# Substitutions in a minibinder against a bacterial DsrE family protein

Target, a DsrE family protein: MDTDQHFGLQVIICSGRGACERAVAGFGLALAAAASGTKVVILLTMHGAEWAIKTNGNQVDVPGFSSIAEYIDLIQNHGGRIELCATCLENACMLQGVGDGKRELRDGIHQVGLTNAATRTEHVPTVTF

Starting minibinder: DSDDDLKKLKALIEAALKGGNFSADDVARMVQLLVNLLRDNGGDDEDLLEALKLLNALAKKFIKKQKKRAKKKKKDKDKKKKHSHH

Backbone model:
Amino acid sequence: MDTDQHFGLQVIICSGRGACERAVAGFGLALAAAASGTKVVILLTMHGAEWAIKTNGNQVDVPGFSSIAEYIDLIQNHGGRIELCATCLENACMLQGVGDGKRELRDGIHQVGLTNAATRTEHVPTVTF
Amino acid sequence: DSDDDLKKLKALIEAALKGGNFSADDVARMVQLLVNLLRDNGGDDEDLLEALKLLNALAKKFIKKQKKRAKKKKKDKDKKKKHSHH
């Protein structure tokens, strides 16, 4: 349990590369909140777990938004916390057939279980993308 | 009605972008209003996406203003070898 953190907003990113517009919108909201002083936590889950991998999200392909890599950097520089559903990433790797392929995670990603996120939604405003 | 609230929010963000005079509290309030609308509507509305684009632009502008303000303060301190004859 990640105790002693009092978040003002939780943004759950379920959308992966198949729905980039939605994923970028979620990261954009998180940045706006973090930059204005809200303690923000992002949970990367389901297909959104793909953004935790360092080589993903480096291209800008949605007009009006920055790349996901840029958002993650800016959010972390403003104190935002990025969490990763460890089970979701493991399952995605197995389904892609990459066996023992190394997955270099971005710096500062915190792997968590979904139980912590579920408990958090009871008292932290939460939006899902 | 939530359509009226969304129109009001977009107008607020657009005015802040045009005027350029807004605070961190203004951004935080706009974020909160958008979060409330997203939780009420489920977030699939194209108008909500447009509001998100506008809010993102405002946040980036705010970040740039903070960086310029910090840089100017540092330069003013470094350059302030003003001879205090007064």
């Amino acid at each position: 349990m990640d105790t002693d953190q009092h978040f003002g907003l939780q943004v759950i990113i379920c959308s992966g590369r198949g729905a980039c517009e939605r994923a970028v919108a979620g990261f954009g909201l998180a940045l706006a909140a973090a930059a204005s002083g809200t303690k923000v936590v992002i949970l990367l889950t389901m297909h959104g777990a793909e953004w935790a991998i360092k080589t993903n999200g480096n291209q800008v392909d949605v007009p009006g938004f920055s790349s996901i890599a840029e958002y993650i950097d800016l959010i972390q520089n403003h104190g935002g916390r990025i969490e990763l559903c460890a089970t979701c990433l493991e399952n995605a790797c197995m389904l892609q057939g990459v066996g023992d392929g190394k997955r270099e995670l971005r710096d500062g990603i915190h792997q968590v279980g979904l139980t912590n996120a579920a408990t958090r939604t009871e008292h932290v405003p939460t939006v899902t993308f | 009605d939530s359509d009226d609230d969304l129109k009001k929010l977009k107008a607020l963000i657009e005015a802040a972008l045009k005027g350029g005079n807004f605070s961190a509290d203004d951004v935080a309030r706009m974020v909160q209003l958008l979060v409330n609308l997203l939780r009420d509507n489920g977030g699939d509305d194209e108008d909500l996406l447009e509001a998100l684009k506008l809010l993102n632009a405002l946040a980036k502008k705010f970040i740039k203003k903070q960086k310029k303000r910090a840089k100017k303060k540092k330069k003013d301190k470094d350059k302030k070898k003003k001879h205090s004859h007064h």

Every structure and every effect on binding described here is computed rather than measured.

## L52->M + L55->K

In the binder's third helix, L52 rests on the target's L29 and F129, and L55 on its A32.

Q: After these substitutions, how well is the binder predicted to bind?

A: Probably far less well. The mutant has no reliable pose, so the starting design remains the parent sequence. Lysine's charge may suit the nonpolar A32 surface poorly, though neither substitution is tested alone.

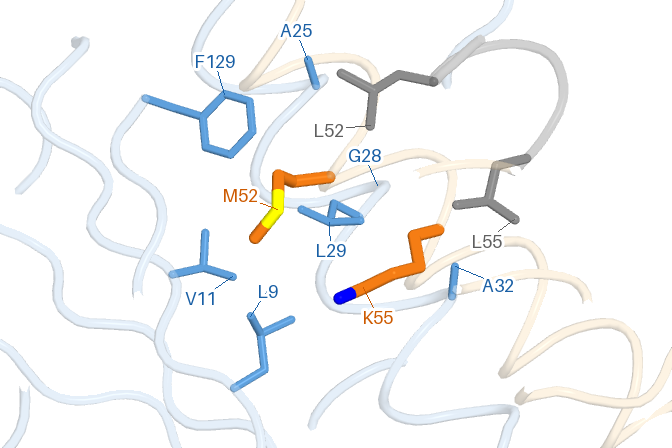
L52->M + L55->K laid onto the parent's pose near target L29, A32 and F129, with old side chains gray, new ones orange and target residues blue. The close-ups each come from a single predicted structure, whose polar contacts are dashed; some don't hold up in repeat predictions, and the text doesn't count them.

## K60->R

Binder K60, in the third helix, hydrogen bonds to S66 in a target loop.

Q: Compared with the parent sequence, does this mutant have improved predicted binding?

A: No, it is on a par, and K60 stays. Arginine only grazes S66, but keeping a long, positive side chain may be enough.

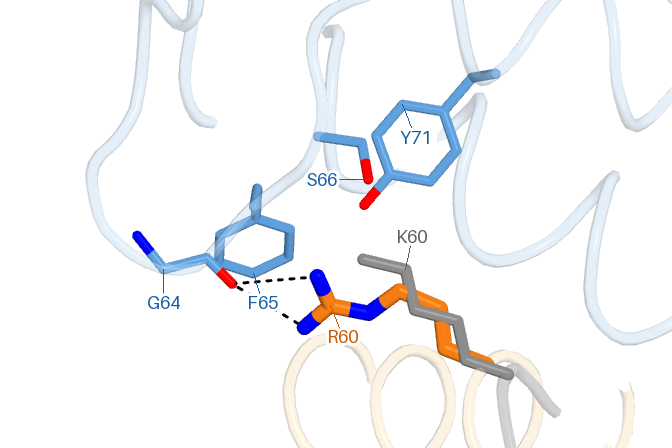
K60->R beside target G64, F65, S66 and Y71.

## K53->N

Binder K53, also in the third helix, lies against the target's loop residue F65.

Q: Is the predicted effect on affinity positive, negative, or null?

A: Negative, so K53 stays. Asparagine still touches F65, and binder N56 gains contact with target G28. These contacts do not explain the decline.

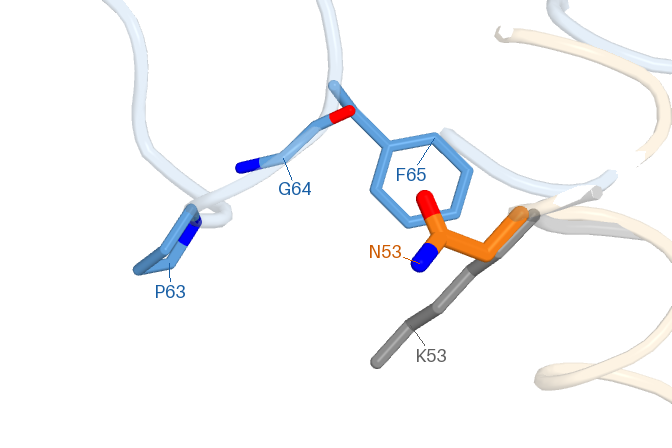
K53->N beside target P63, G64 and F65.

## L49->M + N56->A

In the third helix, binder L49 touches target F65. Binder N56 sits against the target's F65 and Y71, hydrogen bonding to Y71 and the G64 backbone.

Q: Does this pair raise, lower, or preserve predicted binding?

A: It raises it, and this mutant becomes the parent sequence. M49 reaches the target's E21 and A25, while A56 gives up the hydrogen bonds and sits on its G28 and F65. Binder V27, L38 and A59 gain contacts with target A32, F129 and L31, respectively. Flexible methionine and small alanine may let the helices settle closer, but their contributions cannot be separated.

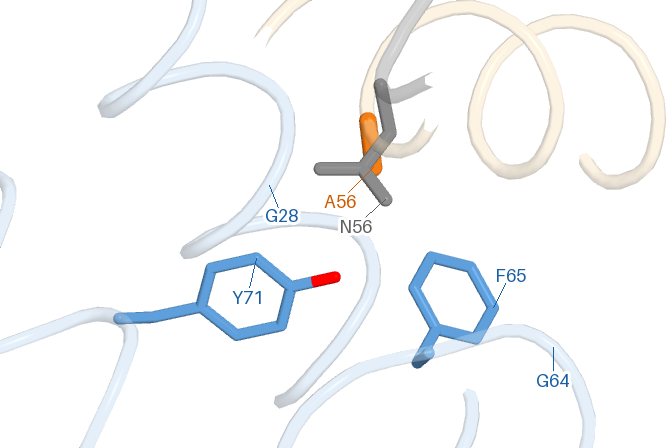
N56->A beside target G28, G64, F65 and Y71.

## R39->F + A59->P

Binder R39, in the second helix, touches target P125. Binder A59, in the third, nestles against target L31 and A32.

Q: Is this mutant expected to be a weaker binder?

A: Yes, much weaker, and it is dropped. No dependable pose emerges. Proline lacks the backbone NH that a helix needs and may distort this one, although phenylalanine could also contribute.

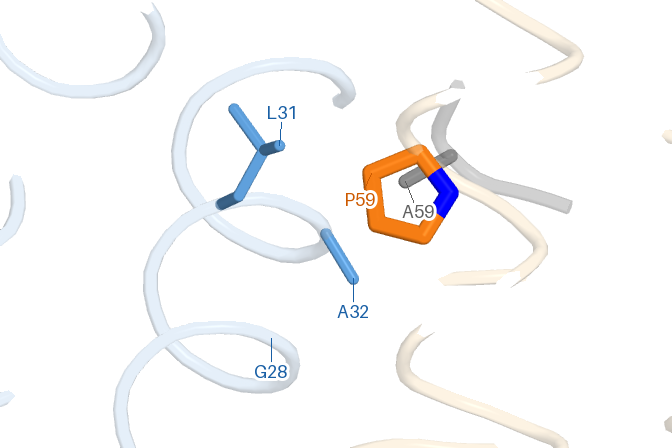
A59->P beside target G28, L31 and A32.

## K53->N in the M49 + A56 background

In the present parent sequence, binder K53 both touches target F65 and hydrogen bonds to the backbone of target P63.

Q: Does asparagine here leave predicted binding unchanged?

A: No, it goes down, and K53 is kept. N53 holds the F65 contact but loses the hydrogen bond. Lysine's reach probably matters, though the bond cannot be the whole story, since asparagine also fared worse in a parent without it.

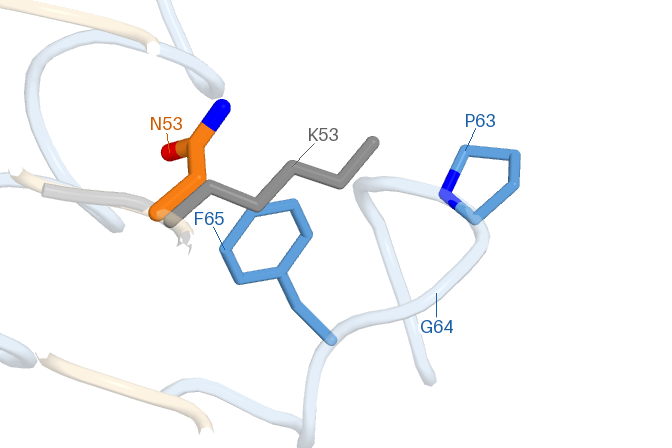
K53->N beside the target loop of P63, G64 and F65.

## V27->E + R39->Y

In the binder's second helix, V27 rests on target A32 and S36, and R39 on target P125.

Q: With both substitutions, how well should the binder bind?

A: Probably far less well, so the pair is discarded. The prediction finds no convincing pose. Burying glutamate against these small, uncharged residues could be costly, but both aromatic replacements of R39 have accompanied a lost pose, so tyrosine is also suspect.

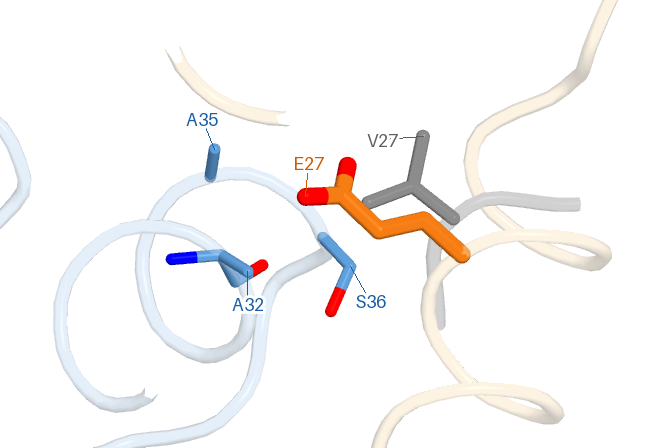
V27->E beside target A32, A35 and S36.

## V35->E + K60->Y

Binder V35, in the second helix, contacts target L9 and L29. Binder K60 lies against target S66, hydrogen bonds to it, and forms a salt bridge with target E70.

Q: Does this mutant improve on the parent sequence in predicted binding?

A: No, it declines sharply, and the parent stands. E35 keeps L9 but loses L29. Y60 touches the target's S66, E70 and L74 and hydrogen bonds to E70, but cannot form a salt bridge. A charge among leucines, the lost charge pair, or both may be responsible.

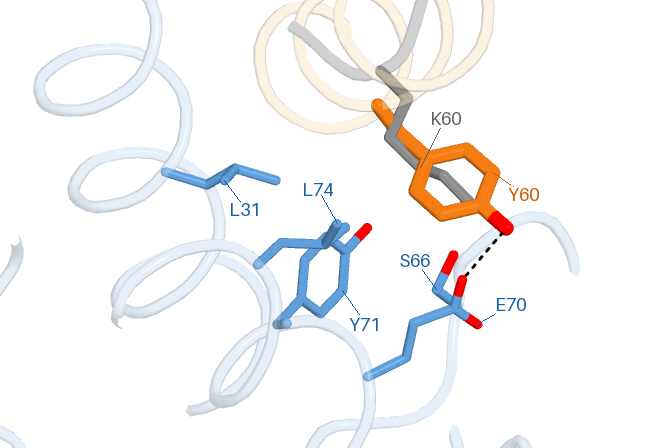
K60->Y beside target L31, S66, E70, Y71 and L74.

## L52->E + I63->P

Along the third helix, binder L52 contacts target A25, L29 and F129, and binder I63 contacts target L31, A35 and H78.

Q: Is the computed effect on affinity positive, negative, or null?

A: Strongly negative, and neither substitution is kept. The mutant cannot be placed with confidence. Glutamate would bring charge into a nonpolar pocket and proline could bend the helix, so either might be the cause.

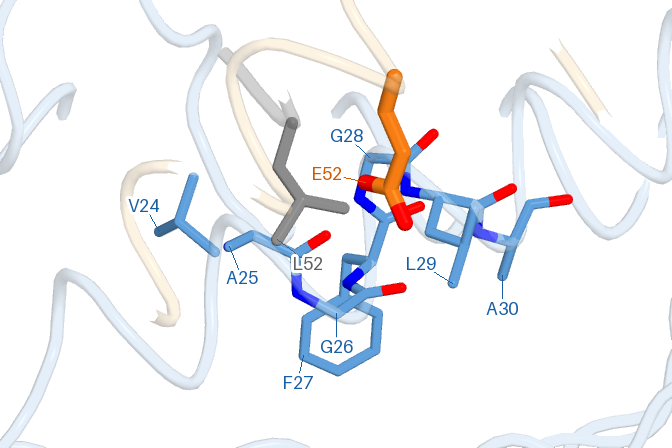
L52->E laid onto the parent's pose near target A25, G28 and L29.

## K53->I

Binder K53 links the third helix to the target's P63 backbone and F65 side chain.

Q: Does isoleucine raise, lower, or preserve modelled binding?

A: It lowers it, so lysine remains. I53 touches the target's E21, A25 and F65, and binder V31 and L55 gain target L29. However, the P63 hydrogen bond goes, as do binder D44's salt bridge with target R22 and binder L52's contact with A25. Added nonpolar contact apparently cannot replace lysine's long, charged side chain.

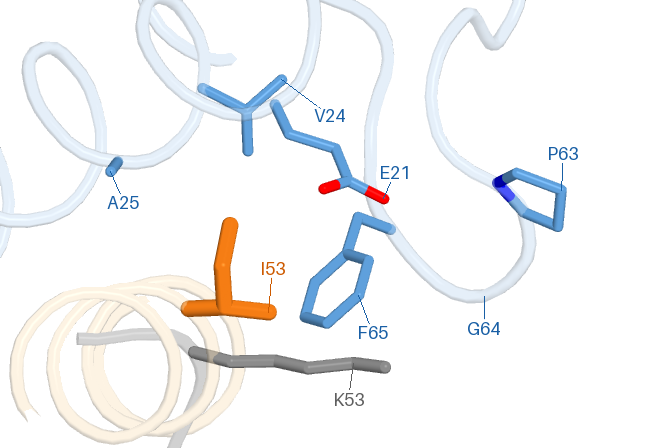
K53->I beside target E21, V24, A25, P63, G64 and F65.

## A24->L

Binder A24, in the second helix, only brushes target S36.

Q: Does leucine make this a weaker binder in the prediction?

A: Yes, weaker, and A24 stays. L24 makes fuller contact with S36, so the contacts offer no clear explanation for the loss.

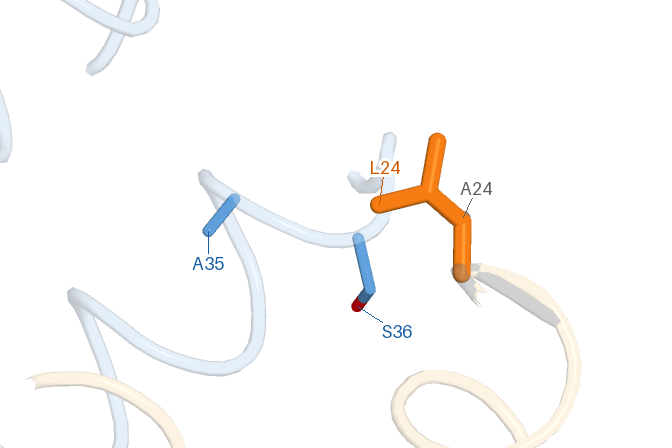
A24->L beside target A35 and S36.

## L52->H

Binder L52 sits in the pocket formed by the target's A25, L29 and F129.

Q: Is predicted binding unchanged with histidine here?

A: No, it goes up, and this mutant becomes the parent sequence. H52 keeps those contacts, adds target F65 and hydrogen bonds to the A25 backbone. Its flat ring probably suits the phenylalanines while offering a polar group that leucine lacks. The gain comes even though binder G43 and D44 release target R22, and binder A56 leaves target G28.

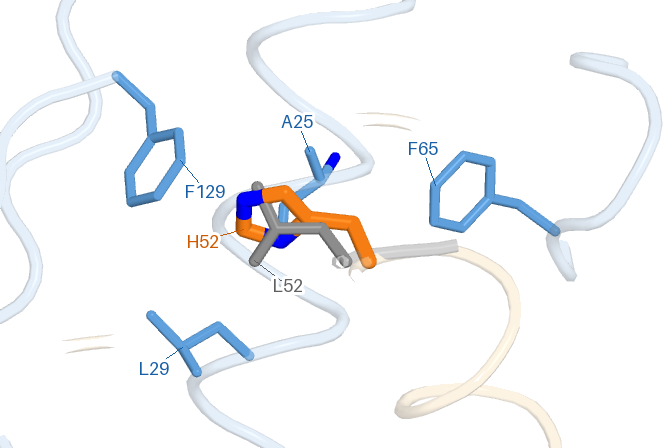
L52->H beside target A25, L29, F65 and F129.

## L55->V + F62->L

In the third helix, binder L55 rests on target A32 and binder F62 on target A35.

Q: After this pair of substitutions, how well is the binder expected to bind?

A: Probably about as well as before, and the parent is retained. V55 hardly reaches A32, while L62 touches target A35 and S36. Binder V31 and L34 take over target L29 from binder V35, and binder A56 regains target G28, but H52 loses its hydrogen bond. The gains and losses may cancel.

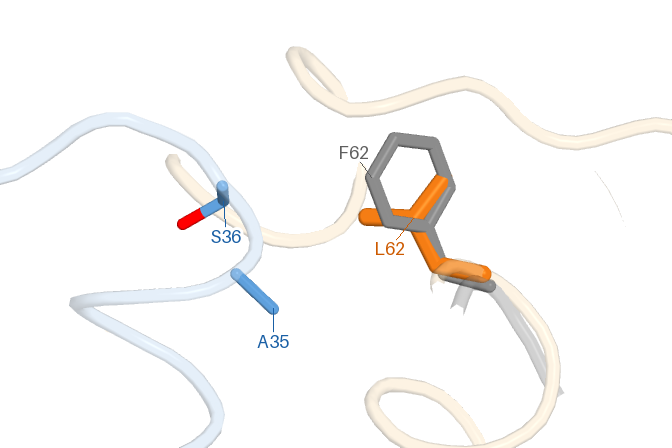
F62->L beside target A35 and S36.

## D5->K + A28->R

Binder D5, in the first helix, has no lasting contact with the target. Binder A28, in the second, just skims target S36.

Q: Is predicted binding better than the parent sequence's?

A: No, it is comparable, and the pair is not carried forward. K5 also makes no steady contact, while R28 lies against S36 and hydrogen bonds to its backbone. A bond at this probably exposed edge may add little over bonding to water.

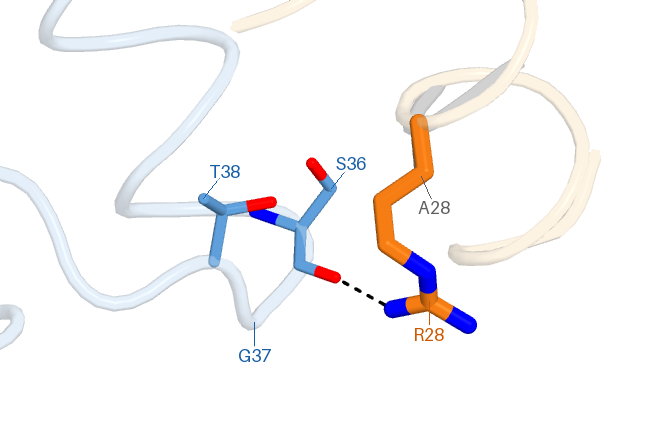
A28->R beside target S36, G37 and T38.

## K53->V + K60->D

Binder K53 hydrogen bonds to the target's P63 backbone and touches its G64 and F65. Binder K60 bonds to target S66 and pairs with target E70.

Q: Is the expected effect on affinity positive, negative, or null?

A: Strongly negative, so both lysines stay. V53 keeps only F65, and D60 has no stable contact. Binder M49 gains target R22, but it and H52 lose F65, and H52's hydrogen bond disappears. Shortening residue 53 probably loosens the hold on the loop, and aspartate may be repelled by E70, though their shares are unknown.

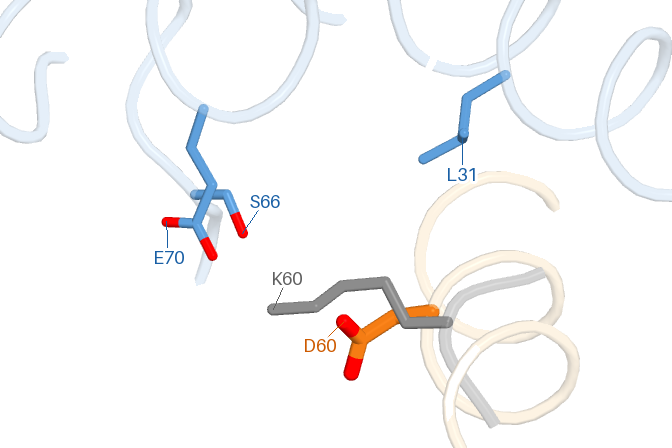
K60->D beside target L31, S66 and E70.

## A24->K

The small binder residue A24 makes only glancing contact with target S36.

Q: Is the lysine mutant predicted to be a weaker binder?

A: Not weaker, just equivalent, and the parent is kept. K24 lies against S36, while binder V27 loses target A32. This edge may tolerate lysine better than leucine because its charged tip can face water.

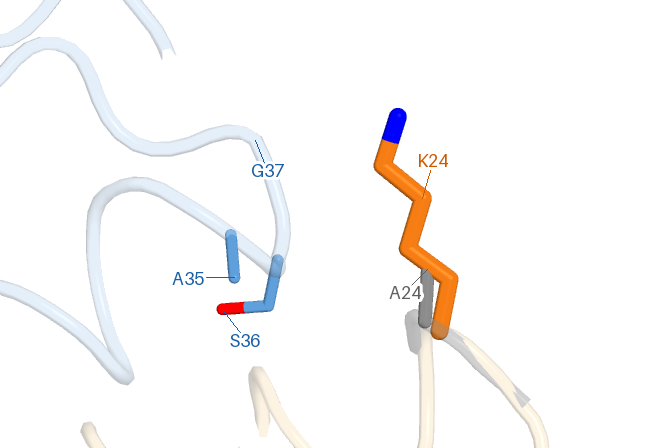
A24->K beside target A35, S36 and G37.

## R39->Q

In the present parent sequence, binder R39 lightly touches the target's T126 and V127, which lie in a strand.

Q: Does glutamine leave modelled binding unchanged?

A: Yes, essentially unchanged, so R39 remains. Q39 hydrogen bonds to the T126 backbone without evident benefit, suggesting that arginine's charge is dispensable here.

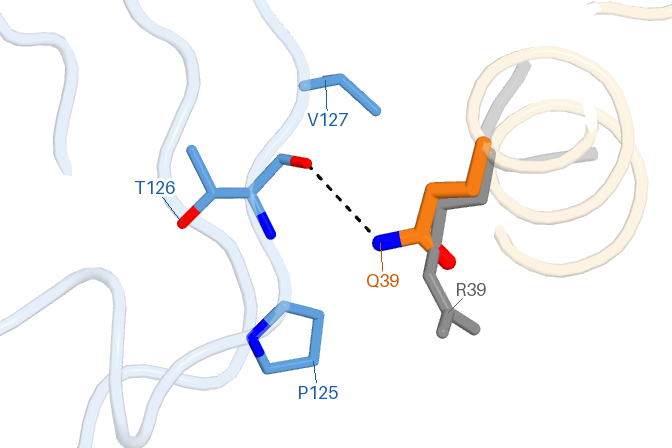
R39->Q beside target P125, T126 and V127.

## What this target wants from a binder

The best design carries L49->M + L52->H + N56->A. It has a confidently modelled interface and is predicted to bind far better than the starting design.

Final sequence: DSDDDLKKLKALIEAALKGGNFSADDVARMVQLLVNLLRDNGGDDEDLMEAHKLLAALAKKFIKKQKKRAKKKKKDKDKKKKHSHH

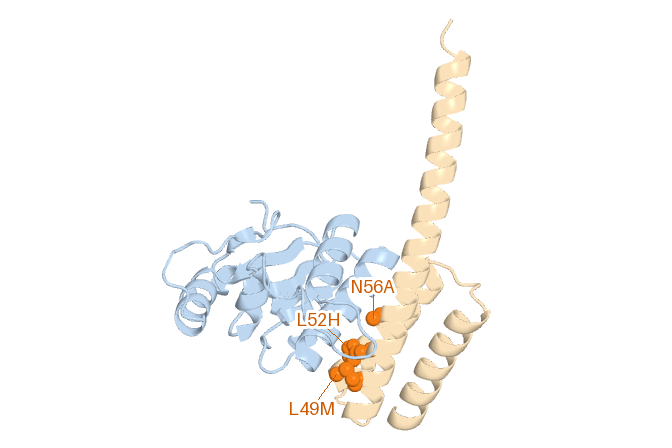
The final complex, with the target pale blue, the binder pale orange and the side chains that differ from the start as orange spheres.

The predictions favor a largely nonpolar face built from two binder helices. In the second helix, V27, V31, V35 and L38 cover the target's A32, A33, S36, L9, L29, V127 and F129. In the third, L55, A59, F62 and I63 meet its L31, A32, A35 and H78.

Around target A25 and F65, they favor flexible M49 together with small A56, and a histidine at binder position 52 that both fills the pocket and bonds to the backbone. Along the target's loop, they prefer long, positive side chains: lysine at binder position 53, and lysine or arginine at 60, near target S66 and E70.

The predictions argue against asparagine or isoleucine at binder position 53 and leucine at 24. Charges on the nonpolar face, prolines in the third helix, aromatics at 39, and tyrosine or aspartate at 60 also look risky, although each appears only in a double mutant. Extra contacts at the edges, from binder positions 24, 28 or 39, bring no predicted gain.